A leucine just short of the target's C-terminus sits in the middle of the site studied here, a patch formed by two helices and the very end of the chain. The target is a DUF4145 domain-containing protein from the Telluria group, possibly just one domain of it, and the binder is a helical minibinder of 70 residues. Every structure and every statement about binding below comes from computational prediction, not from measurement.

Target sequence: MGGMRPDLLPDQQWKLMLGSFIHEFSRLEAHVFILCARSIGTDDTRKLTFGKRLDRIKASLKQQSPANSEGMLGLLREARGLAEFRNGLLHNTAFHGMGGSAPQMEEMEARLQQLELLLDALALA

Starting binder sequence: MDFFRELREAVERELRRLERLIDRVGDEAERERLARIARFAERVLRHAPDDSPAFQIIRDAFERVFAELE

This is the structural model for those sequences.
């Protein structure tokens, strides 16, 4: 007997969106790790936080390609903003029945779209 | 802003050029790579704010692609 899953919609929708964001953010972390490691090596990169990895990539771009780095510098600014969003989201950990919280869902959707476009832009760079 | 408008318009022109060339690329893996770039450019044109840094990334990628196809 197949049944509806009516109790999943509010809370489960939000949890699935959160999970998608965290998963895609981990892919951003992997890209940032690789870019930083190209500059300073894997062992030194492991010692840095995500924000410090962004700082090192930014410094490297300004040193090596100042005239052609504006696109990538913009992507790094977006990555920092998404990290700040993630940190604020995870710090505020109260998960209520969030399926009815339209403003949070709309911003989650916008941030996930921004993150997905950012990942594709990084892959193309 | 005039700079961002010009960049978007360049991406639109170059996307149309890429779309005309994709069918002439014989290697299927390369054709699929170019199609993914084209689809990403379409998503950026449709969904990204006008000042998105993705436009510059796409334009730089198009310049590399067209240099390879010459």

That leucine is target L124. In the starting model, binder I37, F40, I57 and A61 surround its side chain, and binder R64 donates a hydrogen bond to its backbone. The binder's second helix follows the target's last helix, with F40 against L117, D120 and A121, R43 paired with D120, and H47 hydrogen-bonded to Q113. From the binder's third helix, P53, Q56 and I57 reach the target helix bearing G71, G74, L75 and E78.

Each variant is built on the best design so far and compared with it. All replacements are in the binder.

## Variant 1: R43E

R43E makes predicted binding much weaker. On the second helix, binder R43 forms a salt bridge with target D120 and lays its long side chain against L117. Glutamate gives up both interactions and puts a negative charge close to the aspartate. Exchanging attraction for repulsion is the likely cause of so large a drop, and R43 stays.

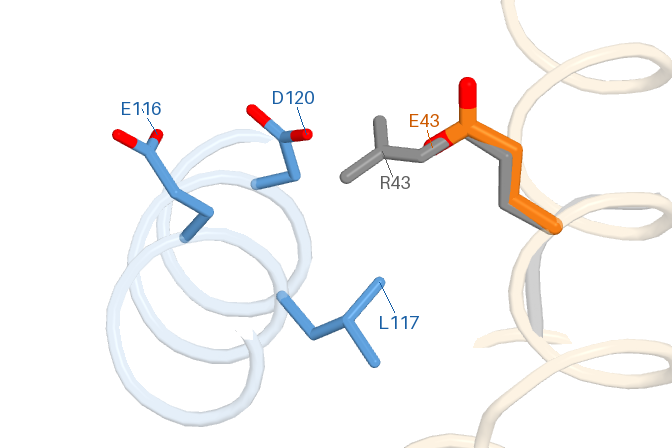
R43E beside target E116, L117 and D120, with the old side chain in gray, the new one in orange and the target's residues in blue. Dashes in these pictures mark polar contacts in a single prediction; the discussion ignores those that don't recur across predictions.

## Variant 2: F40M

F40M in the binder is expected to leave affinity for the target about intact. The phenylalanine, on the second helix, covers target L117, D120, A121 and L124. Methionine keeps D120 and L124, lets go of L117 and A121, and reaches A123. Nearby, binder H47 takes up contact with L117 as R43 loses it, and binder Q56 gains a hydrogen bond to the backbone of target G71.

The gains and losses appear to cancel, which suggests that position 40 does not need an aromatic ring. The replacement is not carried forward.

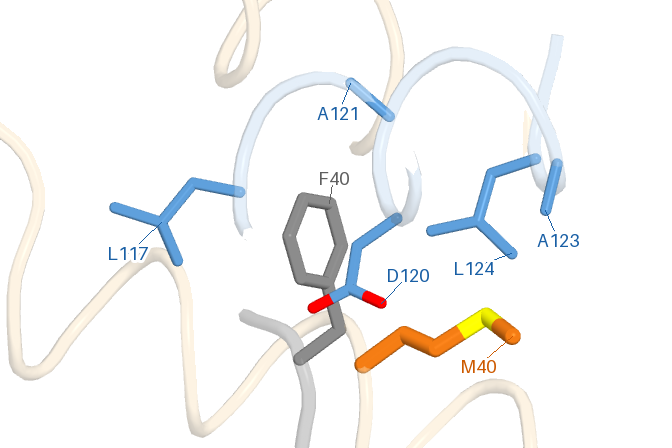
F40M with target L117, D120, A121, A123 and L124.

## Variant 3: S52I and P53A

When it comes to S52I with P53A, predicted binding gets far worse. Binder S52, in the loop before the third helix, only grazes target E78, while P53 at the start of that helix rests against G74, L75 and E78. The variant cannot be placed on the target with confidence, so there are no new contacts to read.

Serine followed by proline is a common way to start a helix, and the proline ring suits the flat surface left by a glycine. Either role could be disrupted here, and the blame cannot be divided. Both original residues stay.

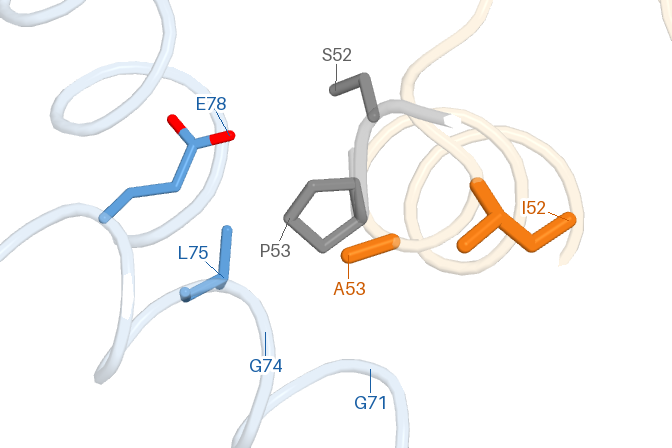
S52I and P53A with target G71, G74, L75 and E78.

## Variant 4: R43L and I57M

The computed verdict on R43L with I57M is greatly reduced binding. Leucine at 43 cannot form the salt bridge to target D120. Binder I57, on the third helix, spans both target helices, touching G71 and L75 on one side and A121, L124 and A125 on the other. Methionine is similarly hydrophobic there, but unbranched and more flexible.

No reliable arrangement of the complex emerges. Losing the salt bridge would fit the result of R43E, but the change at 57 may contribute too. Neither is kept.

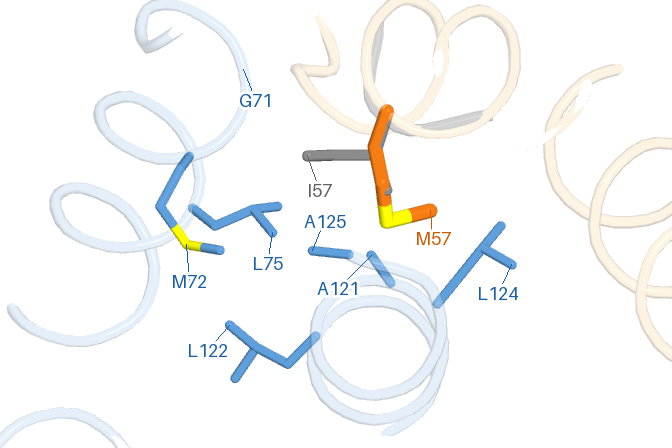
I57M, with the variant laid onto the earlier design's pose, among target G71, M72, L75, A121, L124 and A125.

## Variant 5: I37F and P53L

Together, I37F and P53L severely destabilize the modelled complex. Binder I37, on the second helix, leans against target L124, and P53 sits close to G74, L75 and E78. Both replacements add bulk, and the prediction no longer settles on a trustworthy binding mode.

Crowding is a plausible cause. This variant also shares the loss of the proline with variant 3, though neither tests that loss alone. The pair is discarded.

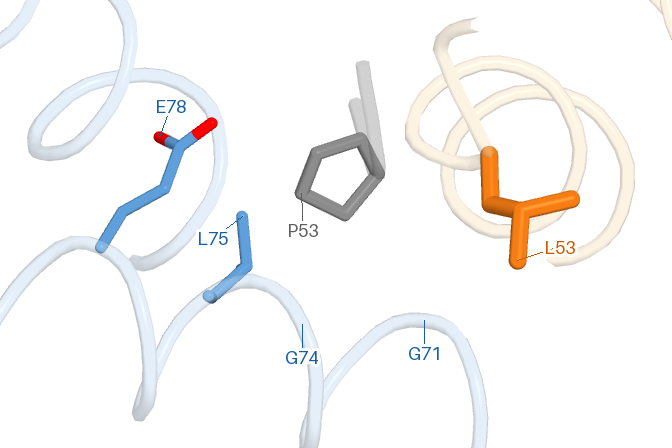
P53L, with the variant laid onto the earlier design's pose, next to target G71, G74, L75 and E78.

## Variant 6: A61L

Variant A61L has lower predicted affinity than the best design so far. Binder A61, on the third helix, touches target L124, and the leucine does too. However, binder I37 loses L124, and binder I57 loses both A121 and L124.

The larger side chain seems to act as a wedge, reaching the target at its neighbors' expense. Extra hydrophobic surface is of little use where the space is already filled, and A61 is retained.

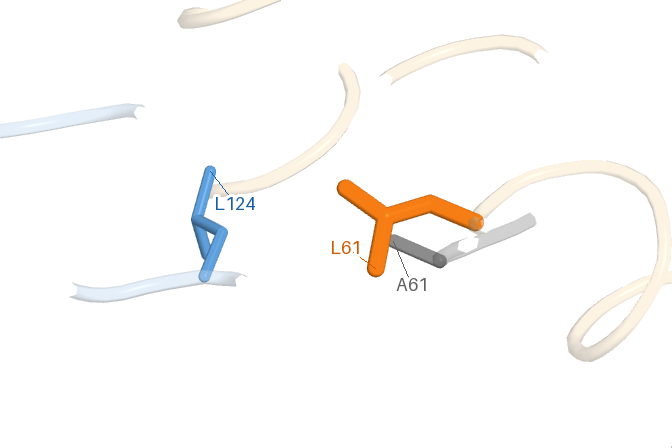
A61L beside target L124.

## Variant 7: Q56L

Q56L makes predicted binding stronger. Binder Q56, near the start of the third helix, touches only target G71. Leucine holds that contact and extends to E70.

Glycine leaves the backbone of the target helix exposed, and the stem of a glutamate is nonpolar despite its charged tip. Leucine probably covers this surface better than glutamine, without the cost of partly burying an amide. The variant becomes the best design so far.

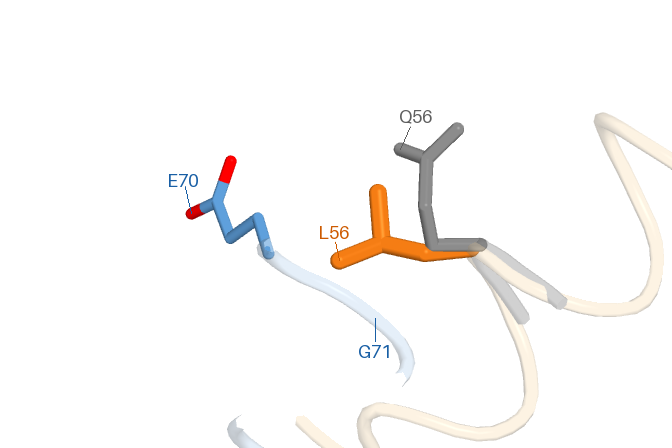
Q56L with target E70 and G71.

## Variant 8: S52P and L56F

S52P and L56F in the binder are expected to lower affinity sharply. The first replaces the loop serine that skims target E78, and the second replaces the leucine lying over E70 and G71. The position of the binder on the target becomes uncertain.

Consecutive prolines at 52 and 53 could distort the entry to the third helix, or a rigid ring could fit poorly over G71. The variant does not distinguish these possibilities, and S52 and L56 remain.

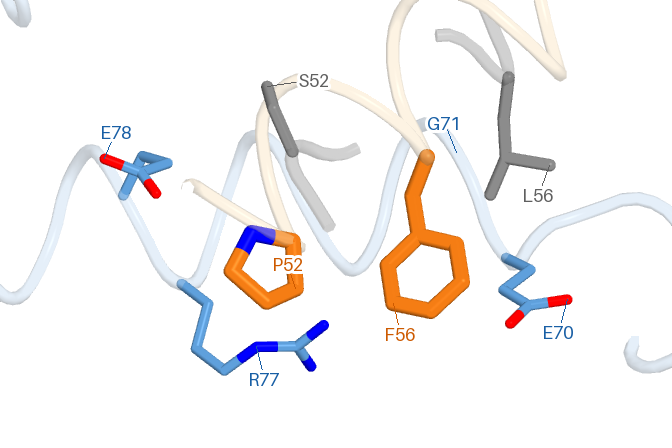
S52P and L56F with target E70, G71, R77 and E78.

## Variant 9: V44I

With V44I, predicted binding to the target gets worse. Binder V44, on the second helix, just brushes target L117. Although isoleucine is longer, it makes no lasting contact with the target, and binder F40 also loses L117.

The added carbon may shift the local packing. The contacts explain this only in part, since F40M gives up L117 at no evident cost. The valine stays.

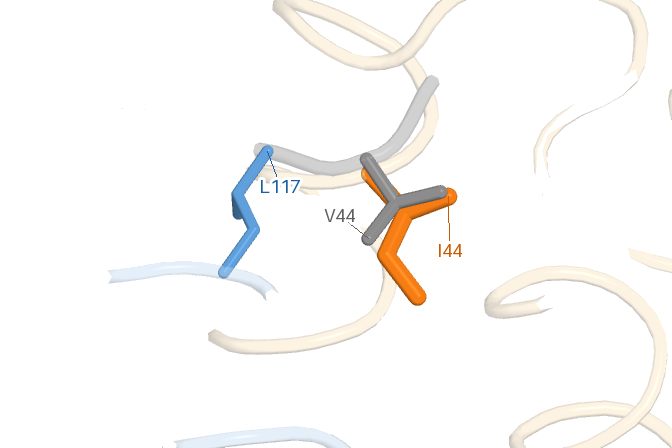
V44I near target L117.

## Variant 10: A54S and I57F

The computed verdict on A54S with I57F is reduced binding. Both lie on the third helix. Binder A54 lightly touches target L75 and A121, whereas serine keeps only the light touch on L75. Phenylalanine at 57 retains all of the isoleucine's partners and adds M72, and binder R59 gains a salt bridge with target E70. Against that, binder P53 and L56 lose G71, and A61 loses L124.

The ring may prop the helix away from the target, or the serine hydroxyl may be unwelcome in nonpolar surroundings. The new contacts evidently do not compensate, and neither replacement is kept.

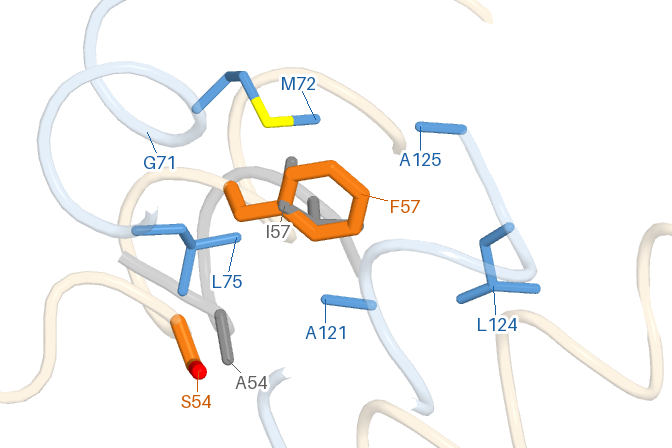
A54S and I57F with target G71, M72, L75, A121, L124 and A125.

## Variant 11: M1P and F40V

The combination of M1P and F40V stabilizes the modelled complex. Position 1, at the binder's N-terminus, has no persistent contact with the target as either residue. Valine at 40 keeps target D120 and L124 but no longer reaches L117 or A121, and binder R43 also loses L117.

A smaller set of contacts does not by itself explain the gain. A compact side chain might let the helices settle together more easily, but F40V is not tested alone, so the credit belongs to the pair. Both join Q56L in the best design so far.

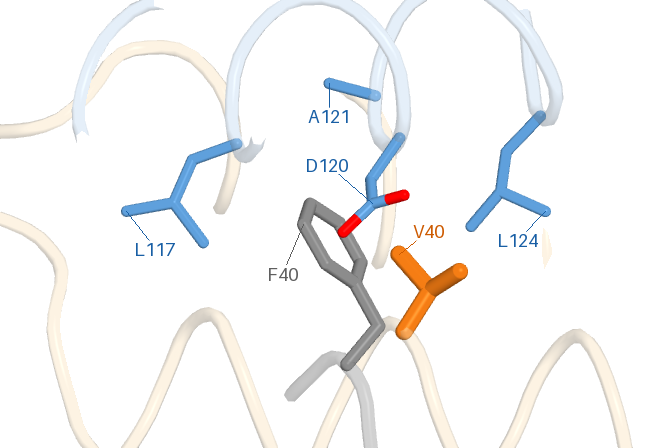
F40V with target L117, D120, A121 and L124.

## Variant 12: I57A

Variant I57A has far lower predicted affinity than the best design so far. Binder I57 bridges target G71, L75, A121, L124 and A125, while alanine manages only faint contact with L75 and A121.

Shortening this side chain probably leaves a hollow in the hydrophobic center of the interface. As a lone replacement, it gives direct evidence that position 57 matters in the models. I57 stays.

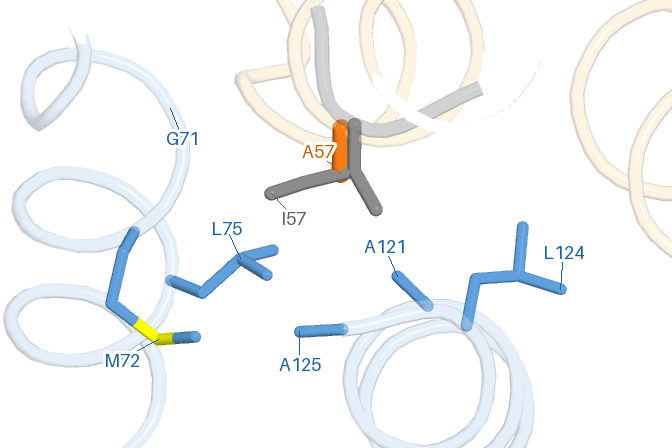
I57A with target G71, M72, L75, A121, L124 and A125.

## Variant 13: L45Q and F62M

L45Q with F62M makes predicted binding essentially no different. Binder L45 is on the second helix and F62 on the third, and neither position engages the target consistently before or after. Making one polar and the other more flexible leaves the interface chemistry alone, which probably accounts for the result. The pair is not adopted.

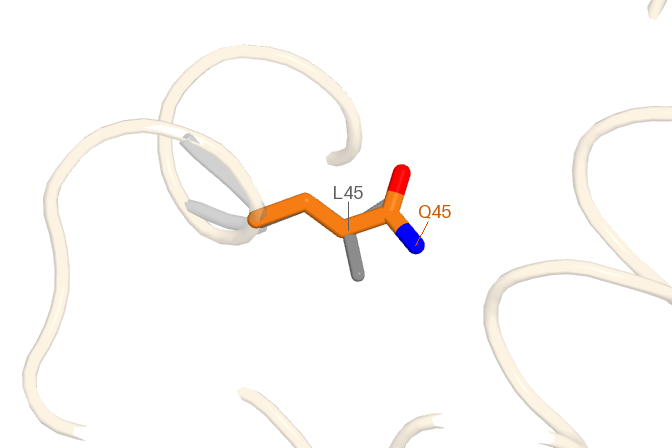
L45Q, with no target residue close enough to be drawn.

## Variant 14: E19R

E19R in the binder is expected to leave affinity much as it is. Position 19 lies on the first helix, away from the target, and neither side chain finds a partner there. Compared with R43E, this suggests that a charge reversal matters mainly when the charge faces the target. E19 remains.

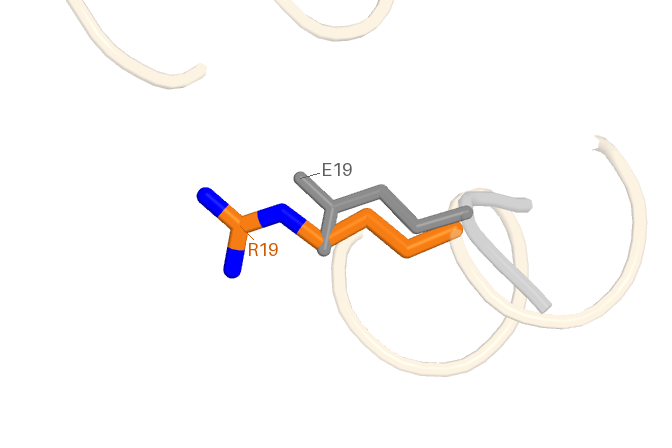
E19R, with no target residue near enough to be shown.

## Variant 15: F62M

When it comes to F62M alone, predicted binding stays about where it was. Although it follows A61 on the third helix, position 62 makes no regular contact with the target as phenylalanine or methionine. This agrees with variant 13 and implies that L45Q was not masking a sizeable effect. The replacement is left out.

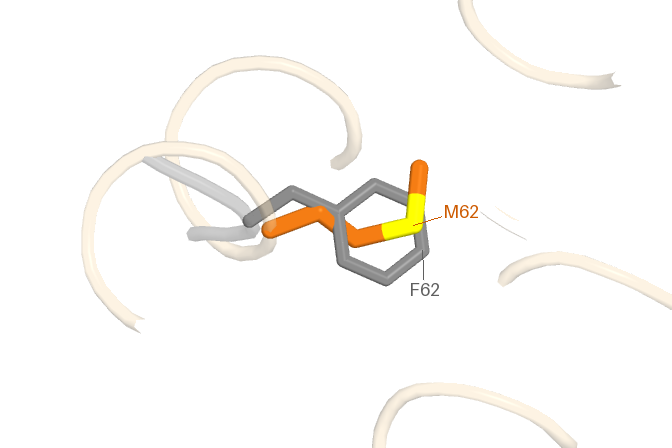
F62M, with no target residue within drawing range.

## Variant 16: E14Y and I58L

The computed verdict on E14Y with I58L is roughly unchanged binding. Position 14, on the first helix, stays clear of the target. Position 58, on the third, grazes target L124 as either isoleucine or leucine.

Binder I37 and A61 lose their contacts with L124 without a clear penalty, so these contacts may be less important than those of I57. Neither replacement is carried forward.

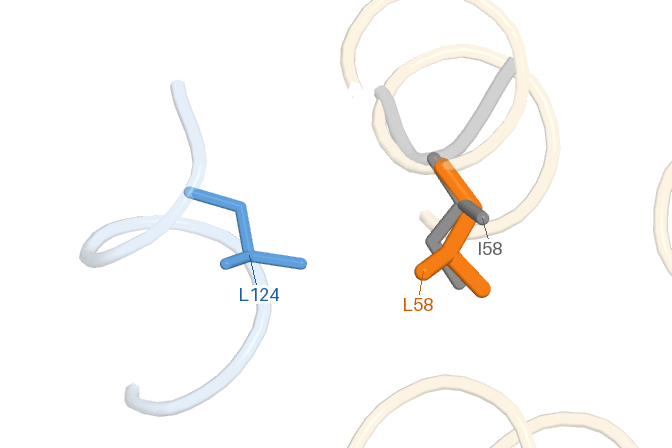
I58L beside target L124.

## The resulting design

The best design overall is variant 11, which carries M1P, F40V and Q56L. It is predicted to bind better than the starting design, and its interface is modelled with confidence.

Final binder sequence: PDFFRELREAVERELRRLERLIDRVGDEAERERLARIARVAERVLRHAPDDSPAFLIIRDAFERVFAELE

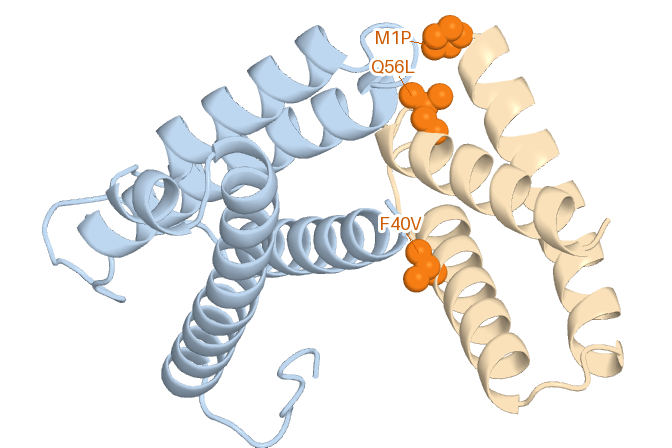
The whole final complex, with the target in pale blue, the binder in pale orange and the side chains that differ from the start as orange spheres.

## What the target wants

The predictions favor a closely fitted hydrophobic center with a salt bridge beside it. The clearest evidence is for isoleucine at binder position 57, spanning target G71, L75, A121, L124 and A125, and arginine at 43, facing target D120. Leucine is preferred to glutamine at 56, over target E70 and G71. Proline at 53 lies against target G71, G74, L75 and E78 and looks worth keeping along with S52, although both are changed only in pairs.

Around target L124, the models favor modest side chains: alanine at 61, and valine at 40 in company with M1P, though phenylalanine and methionine also serve at 40. Binder I37 and the backbone hydrogen bond from R64 complete that patch, and H47 touches target Q113 farther along the helix. None of these last residues is tested alone.

The predictions argue against a negative charge facing D120, a small side chain at 57, and extra bulk at 44 or 61. Aromatic replacements at 37, 56 and 57 also fare poorly, though always alongside another change. The replacements tried away from the target at 14, 19, 45 and 62 bring no computed benefit.